The target was a DUF1330 domain-containing protein from Aquirufa.

Target sequence: MNRLQFYFKAQTAHGLHSPSIYSLYCEVLNPYLKGQLSYSQLKEALANRYSDCTIMEIQSYKDIAKIPQNTILLFEKPHSQEKIWNEIHSHEGVIQTVDLFDLGILFLKPICPKQHFYLRKMD

Starting minibinder sequence: PDALERFVNENPQIESPEDRRGILRELVRRLDRFLVRLRKAKPENYDDYGDEFERIMSLVERALPDSPELQARTNAVAEIVN

In silico complex, binder last:
């Protein structure tokens, strides 16, 4: 998927009905997408928001079944590895997934329905 | 940022009918020029147009979110790329 296709597929706050994703979007993801947070500051914000979770960066396929469920995975440049990205975020052990085009965020905790979000910045 | 971007950044609500008409004409011009270039582009190069499109749409959404003329052009982009 290219950036133009992503633009039309992605949502902002206006389309989000999940209270947890809406709150995450407004407080963390949108500031990051707007350049108000660096990638390092994004990781810190996620760690602070999900203090019971471990942040793990991945760049390729992982055996999801071996990763602790209290893990948040960060996948850089998911659309440069589209096949791997589609396999990972569709995996049954991956629950909520967020596609920001240049970054993928994967939540492994089974505390909500499995759902995949495409999110773009809102000015 | 260019002069239009600065104006929209500094004026979160643009209520003057004259200002809205001027902004409309300028955004129509930008989208029409973008469409001319996009129609000539190969699909494998569409990623190169992403940043420019996002900048235009940021202005559209902030200044004139309900414009039928801008919506029609946005829809034309969607038809080309989807």
């Amino acid at each position: 998927m290219n950036r133009l296709q992503f633009y039309f597929k992605a949502q902002t706050a206006h389309g989000l009905h999940s209270p947890s994703i809406y709150s995450l979007y407004c407080e963390v993801l949108n500031p990051y997408l707007k350049g108000q947070l660096s990638y390092s500051q994004l990781k810190e914000a996620l760690a602070n928001r999900y203090s019971d979770c471990t942040i793990m960066e991945i760049q390729s396929y992982k055996d999801i079944a071996k990763i602790p469920q209290n893990t948040i995975l960060l996948f850089e440049k998911p659309h440069s590895q589209e096949k791997i990205w589609n396999e990972i975020h569709s995996h049954e052990g991956v629950i909520q997934t967020v596609d920001l085009f240049d970054l993928g965020i994967l939540f492994l905790k089974p505390i909500c329905p499995k759902q995949h979000f495409y999110l773009r910045k809102m000015d | 940022p260019d002069a239009l971007e600065r104006f929209v950044n500094e004026n979160p609500q643009i209520e003057s009918p004259e200002d809205r008409r001027g902004i409309l004409r300028e955004l129509v011009r930008r989208l029409d020029r973008f469409l001319v270039r996009l129609r000539k582009a190969k699909p494998e190069n569409y990623d190169d147009y992403g940043d420019e499109f996002e900048r235009i749409m940021s202005l559209v959404e902030r200044a004139l979110p309900d414009s039928p003329e801008l919506q029609a052009r946005t829809n034309a982009v969607a038809e080309i790329v989807n």

All structures here were modeled, and every effect on binding is a prediction, not a measurement.

## Mutant 1: E61V

Glu61, in the binder's third helix, formed a hydrogen bond with the target's Tyr7 and a salt bridge with its Arg120. Replacing it with valine left predicted binding essentially unchanged, and the starting design was retained. Valine can make neither interaction and found no lasting partner, which suggests that these polar contacts added little net stability, perhaps because water competes for them.

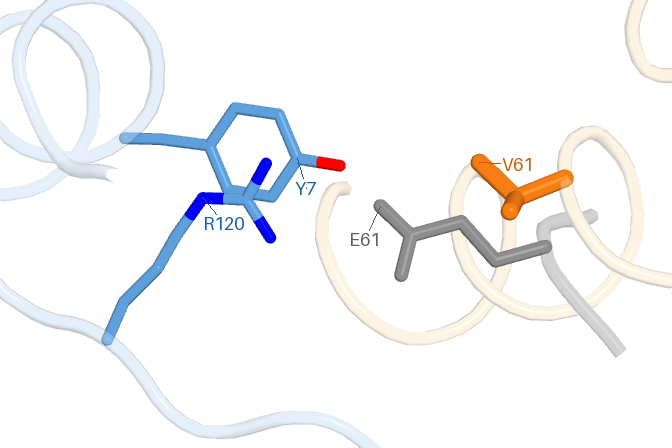
E61V beside the target's Tyr7 and Arg120, with the old side chain in gray, the new one in orange and target residues in blue. Throughout, dashed lines are the polar contacts of just the one model drawn; the text goes by what most predictions agree on, which may be fewer bonds.

## Mutant 2: Y46L

Near the start of the same helix, Tyr46 rested against the target's Asn2 and Leu4. With leucine in its place, predicted binding was reduced. The mutant could not be placed reliably on the target, so its contacts are uncertain. Leucine may be too small to cover the surface that the aromatic ring spanned.

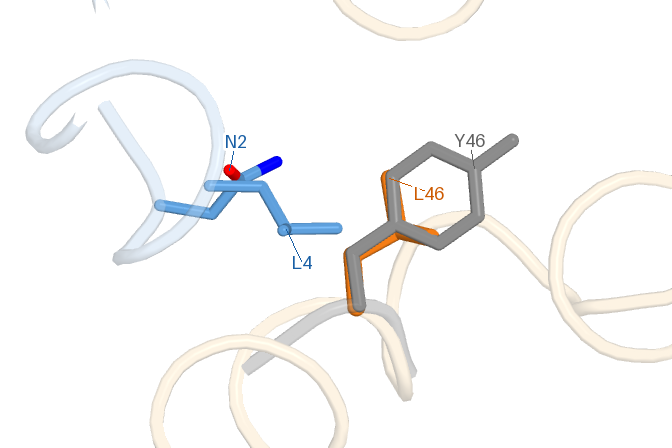
Y46L with the target's Asn2 and Leu4.

## Mutant 3: G50A

Gly50, one turn further along helix 3, only grazed the target's Arg3 and Leu4. Changing it to alanine improved predicted binding, and this mutant became the best design so far.

The new methyl group settled against Arg3, although the binder's Leu38 lost its contact with Leu4. Alanine probably filled a small gap at the interface. It also favors a helix much more than flexible glycine does, so it may have steadied this part of the binder.

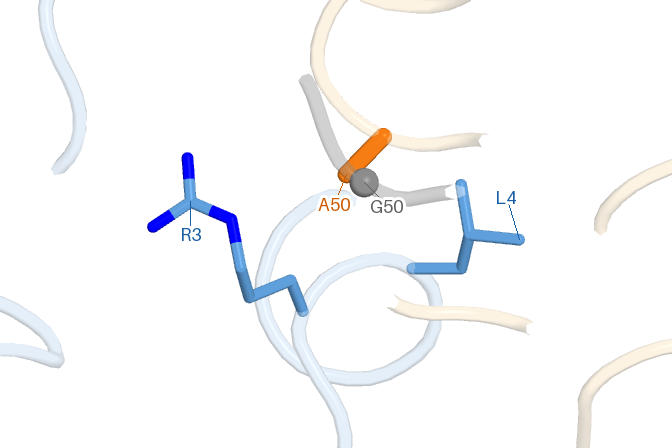
G50A with the target's Arg3 and Leu4.

## Mutant 4: P43K

Pro43, at the beginning of helix 3, lightly brushed the target's Asn2. Predicted binding was about the same with lysine there, so the mutation was not kept. The lysine made no persistent contact, and there had apparently been little to lose.

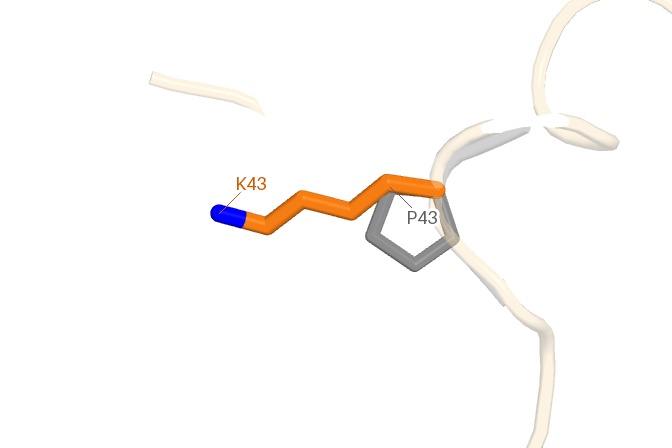
P43K on the binder, with no target residue near enough to show.

## Mutant 5: D51L

Asp51 in helix 3 had no regular partner on the target. Swapping it for leucine made no appreciable difference to predicted binding, and the aspartate stayed. The neighboring Ala50 picked up a contact with the target's Leu4, but the leucine itself did not engage, so its hydrophobic surface presumably went unused.

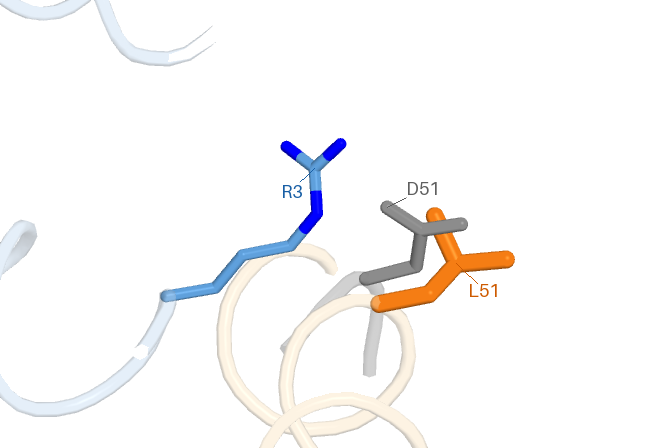
D51L with the target's Arg3.

## Mutant 6: D47Y

The binder's Asp47, also in helix 3, lay against the target's Asn2 and Arg3 and formed a hydrogen bond to the Arg3 backbone. Tyrosine in this position was predicted to destabilize the complex severely.

Tyr47 touched the target's Arg3 and Phe101 and had a hydrogen bond to Arg3 through its own backbone, while the binder's Ala50 reached the target's Leu4. These contacts evidently did not compensate. A likely explanation is that the site suits a short polar side chain that can meet the target's main chain, a geometry that a long aromatic one cannot copy.

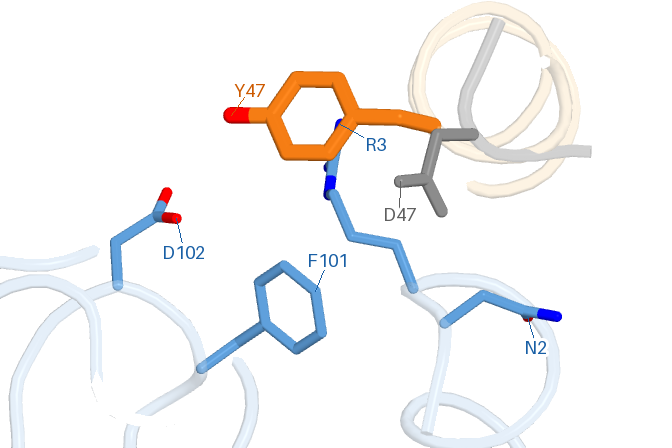
D47Y among the target's Asn2, Arg3, Phe101 and Asp102.

## Mutant 7: T74W

In helix 4, Thr74 was one of the binder residues surrounding the target's Phe8. Mutating it to tryptophan left predicted binding roughly unchanged, and the mutation was dropped. Despite its size, the new ring only skimmed Phe8. Position 74 may lie at the rim of this contact, where extra bulk can point away.

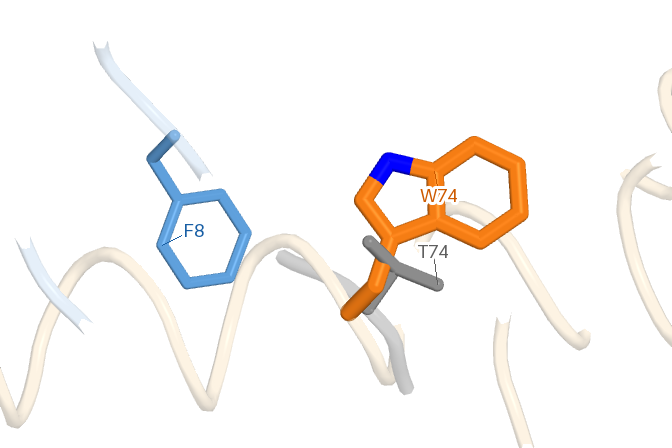
T74W with the target's Phe8.

## Mutant 8: R29K

Arg29 sat in the binder's second helix and made no sustained contact with the target. The conservative change to lysine improved predicted binding, so R29K joined G50A in the best design so far. Lys29 did not engage the target either, and the contacts do not explain the gain.

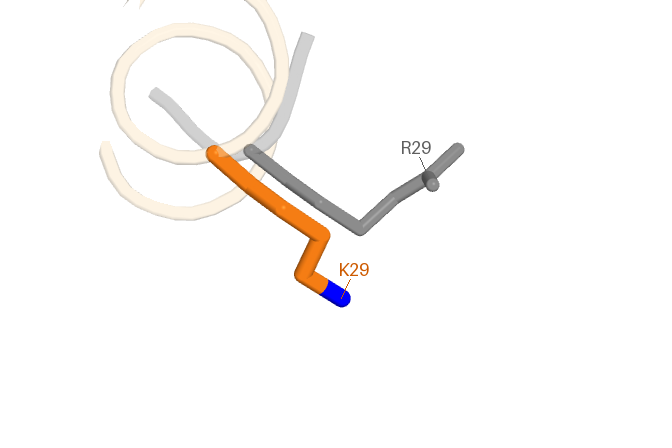
R29K on the binder, with no target residue close enough to draw.

## Mutant 9: V81H

Val81, near the end of helix 4, nestled among the target's Leu4, Gln5 and Phe8, and its backbone formed a hydrogen bond with Gln5. Histidine here sharply reduced predicted binding. No dependable arrangement of the complex emerged, so new contacts could not be assigned. A larger, more polar ring was probably a poor substitute for valine in this mostly hydrophobic space.

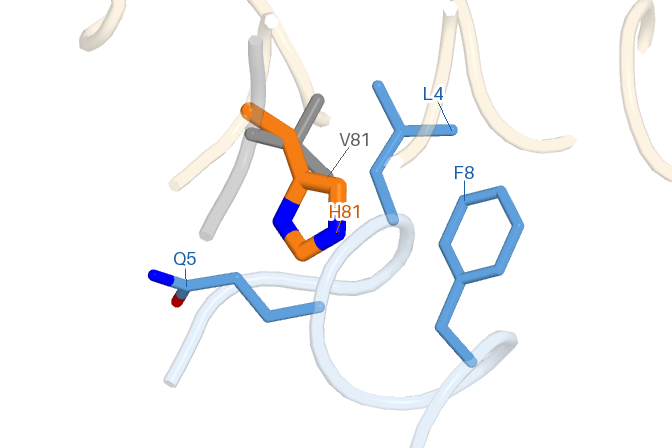
V81H with the target's Leu4, Gln5 and Phe8.

## Mutant 10: D47P

This mutation put proline in place of Asp47, which touched the target's Asn2 and Arg3 and hydrogen-bonded to the backbone of the latter. The result was a large reduction in predicted binding.

Pro47 kept only the contact with Asn2, and the binder's Tyr46 lost its own contact with that residue, although Ala50 gained one with the target's Leu4. Proline's side chain cannot form hydrogen bonds, and its ring may have distorted the helix. As with tyrosine, losing the side-chain bond to the Arg3 backbone is a plausible cause.

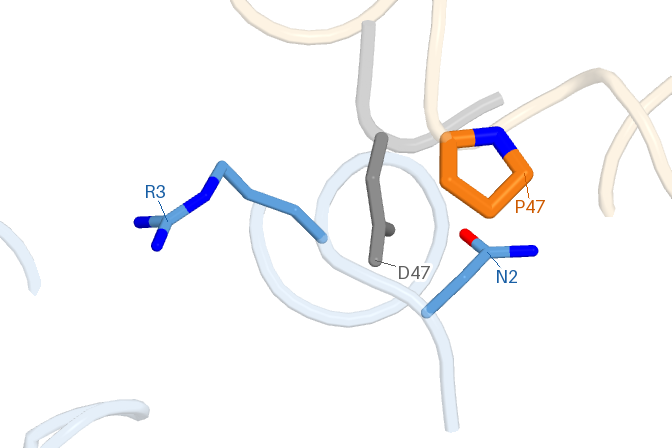
D47P with the target's Asn2 and Arg3.

## Mutant 11: I23V+D47N

Ile23, in helix 2 and without a stable target contact, became valine. At the same time Asp47, with its contacts to the target's Asn2 and Arg3, became asparagine. The pair was predicted to stabilize the complex, and both mutations were carried into the best design so far.

Asn47 still lay against Arg3 and preserved the hydrogen bond to its backbone, while Val23 stayed out of the interface. The binder's Asp51 also gained a salt bridge with Arg3. Asparagine has nearly the shape of aspartate, and removing the charge may have freed the arginine to pair with Asp51. Because the mutations came together, neither can be given the credit alone.

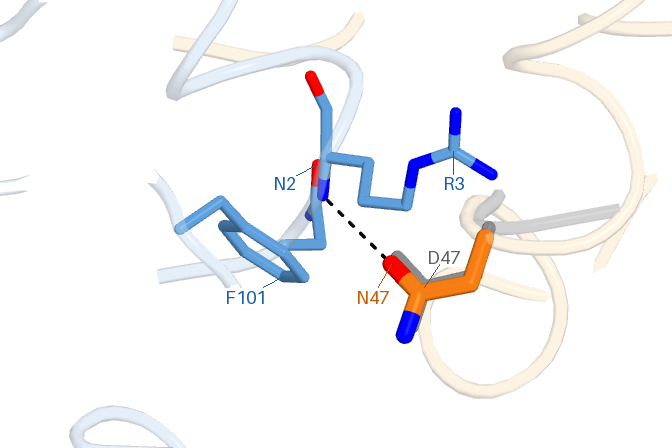
D47N with the target's Asn2, Arg3 and Phe101.

## Mutant 12: N47D+A76E

Asn47, which held the target's Arg3, went back to aspartate, while Ala76, a helix 4 residue outside the interface, became glutamate. Together they reduced predicted binding.

Asp47 made the same kinds of contact with Arg3 as asparagine had, and Glu76 found no partner, so the contacts offer no clear reason. The result fits a preference for a neutral side chain at position 47, but the new glutamate could also have been responsible.

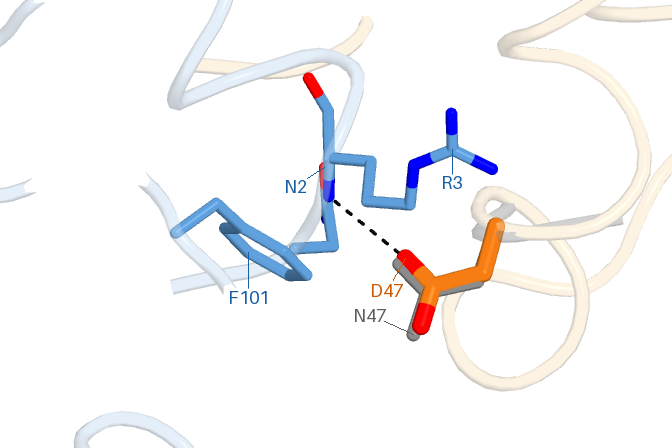
N47D with the target's Asn2, Arg3 and Phe101.

## Mutant 13: E79A

Glu79 in helix 4 had no consistent contact with the target. Trimming it to alanine left predicted binding much as it was, and the best design so far kept its glutamate. Ala79 was equally uninvolved, as would be expected if this position faces away from the target.

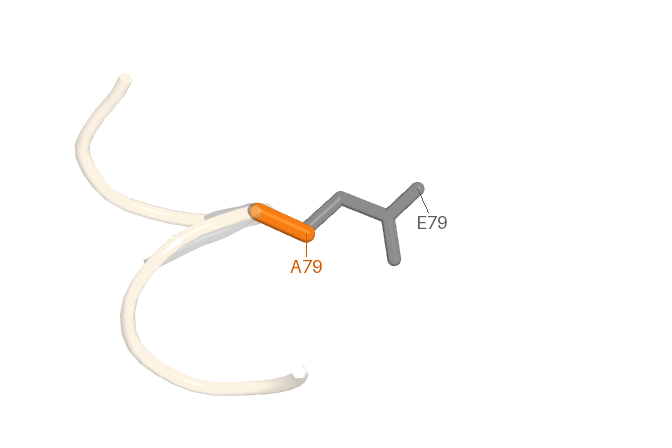
E79A on the binder, with no target residue within drawing range.

## Mutant 14: N82Q

The binder's last residue, Asn82, lay just beyond helix 4 and made glancing contact with the target's Gln5 and Phe8. Predicted binding was effectively unchanged when it was lengthened to glutamine, and the mutation was not adopted. Gln82 merely brushed Gln5. The end of the chain may be too mobile for a little extra reach to matter.

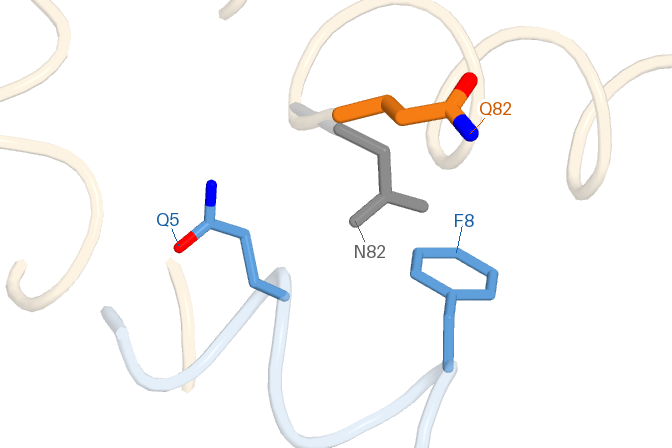
N82Q with the target's Gln5 and Phe8.

## Mutant 15: P43K+N47D

Lysine replaced Pro43, which grazed the target's Asn2, and aspartate replaced Asn47, which hydrogen-bonded to the backbone of the target's Arg3. This combination was predicted to destabilize the complex.

Lys43 had no lasting contact. Asp47 maintained both the hydrogen bond and the packing against Arg3, but the salt bridge between that arginine and the binder's Asp51 disappeared. Nearby aspartates might compete for the arginine, although no such loss appeared with N47D+A76E. Either mutation could have contributed.

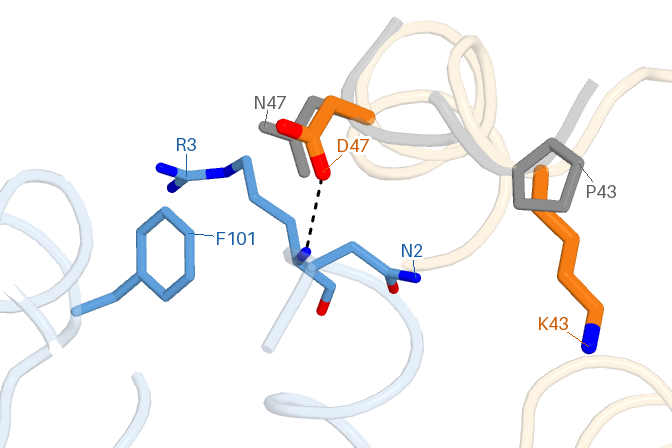
P43K+N47D with the target's Asn2, Arg3 and Phe101.

## Mutant 16: P43K

Here Pro43, still in faint contact with the target's Asn2, became lysine while Asn47 stayed in place. Predicted binding was reduced, even though the same mutation had been neutral in mutant 4.

Lys43 only flicked past the target's Asn2 and Gln5, which does not account for the loss. Its effect may depend on the mutations acquired in between. The result also means that the reduction in mutant 15 cannot be pinned on N47D.

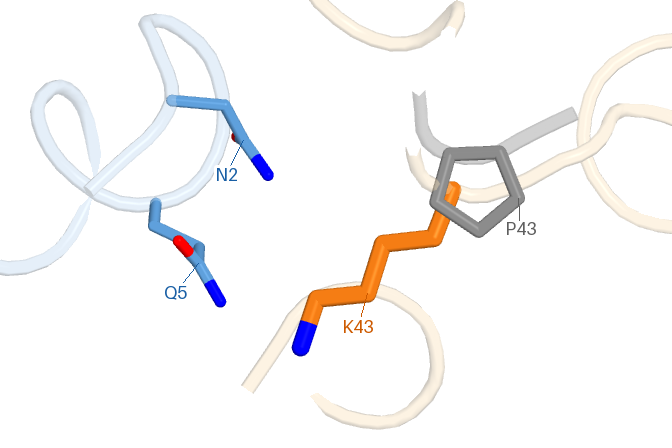
P43K with the target's Asn2 and Gln5.

## Mutant 17: V77L

Val77 in helix 4 pressed against the target's Phe8. Leucine, just one carbon larger, greatly reduced predicted binding.

Leu77 still met Phe8, but contacts shifted across the interface. The binder's Thr74, Glu54 and Asn47 lost their packing against the target's Phe8, Tyr7 and Arg3, respectively, while its Leu38 regained the target's Leu4. The fit around Phe8 was probably already snug, so a longer side chain may have nudged the whole binder out of position.

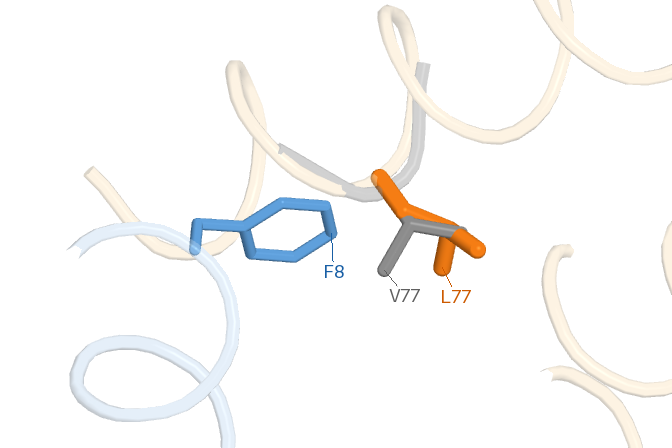
V77L with the target's Phe8.

## Mutant 18: E61R

This mutation reversed the charge of Glu61, the binder's partner for the target's Tyr7 and Arg120. Arginine was predicted to destabilize the complex.

Arg61 kept a hydrogen bond to Tyr7 and formed a salt bridge with the target's Asp123, but it also put a positive charge close to Arg120. Further along the helix, the binder's Asp51 and Glu54 lost their salt bridges to the target's Arg3. Since valine had been tolerated here, repulsion and these distant losses are likelier causes than the absence of glutamate itself.

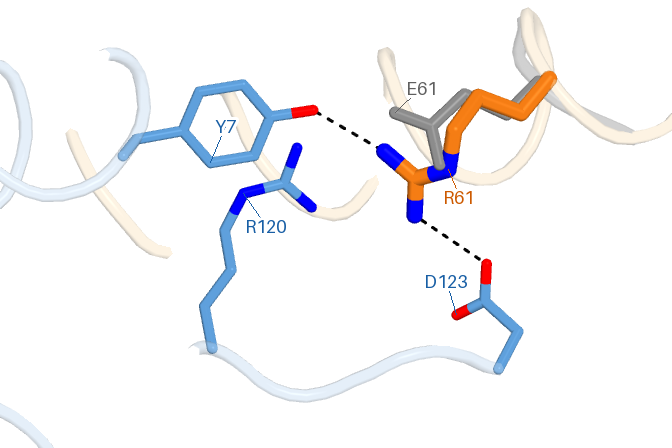
E61R with the target's Tyr7, Arg120 and Asp123.

## Mutant 19: S58H

Ser58 in helix 3 formed a hydrogen bond with the target's Asp123. Predicted binding fell steeply when histidine took its place. His58 also hydrogen-bonded to Asp123 and even lay against it, so the contacts alone do not explain the drop. One possibility is that the gap suited a small hydroxyl group and accepted a ring only with strain.

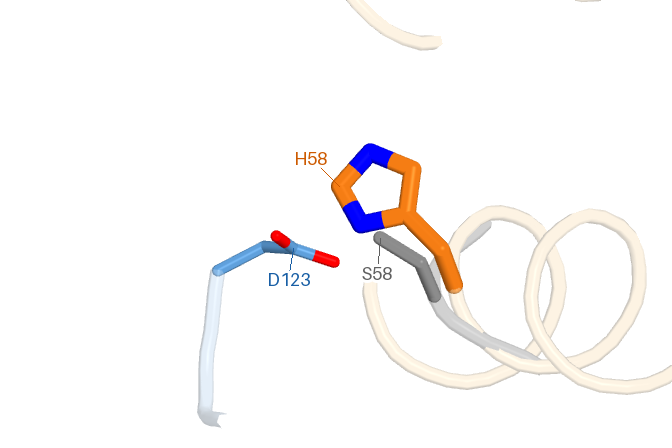
S58H with the target's Asp123.

## The final design

The best design overall was mutant 11, which carried I23V+R29K+D47N+G50A. Its predicted binding was greatly improved over the starting design, and its interface was modeled with confidence.

Final sequence: PDALERFVNENPQIESPEDRRGVLRELVKRLDRFLVRLRKAKPENYNDYADEFERIMSLVERALPDSPELQARTNAVAEIVN

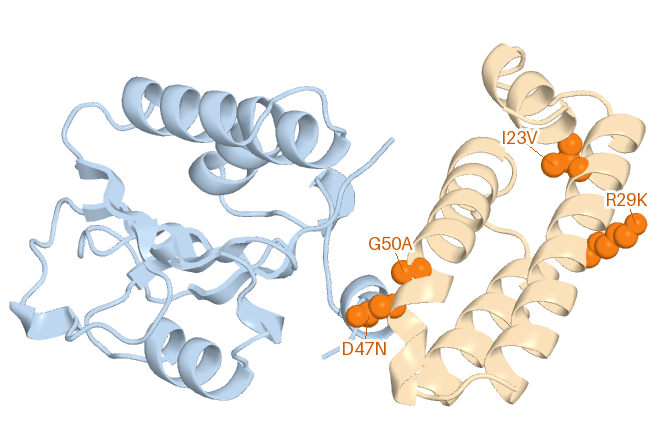
The whole final complex, with the target in pale blue, the binder in pale orange and the side chains of I23V+R29K+D47N+G50A as orange spheres.

## What this target wants from a binder

The predictions favored a close hydrophobic fit of binder helices 3 and 4 around the target's Leu4, Tyr7 and Phe8. The binder's Phe53 touched all of these, its Met57 met Tyr7 and its Ala78 met Phe8, although none of those positions was varied. The mutants supported keeping an aromatic tyrosine at position 46 and compact valines at 77 and 81, whereas position 74 tolerated more bulk.

Around the target's Arg3, the predictions favored alanine over glycine at binder position 50 and a short side chain at 47 that can hydrogen-bond to the target's backbone. Asparagine served in the best design, though its advantage over aspartate was never isolated. The binder's Asp51 and Glu54 supplied salt bridges to the same arginine. Further along helix 3, a small serine at 58 suited the target's Asp123, and position 61 accepted glutamate or neutral valine near the target's Arg120.

The changes to avoid, according to the predictions, were larger side chains at binder positions 58, 77 and 81, tyrosine or proline at 47, leucine at 46 and a positive charge at 61. Lysine at 43 was neutral at best. Wherever the binder already met the target closely, the modeled complex generally favored preserving side-chain size and shape, even when a bigger residue offered new contacts.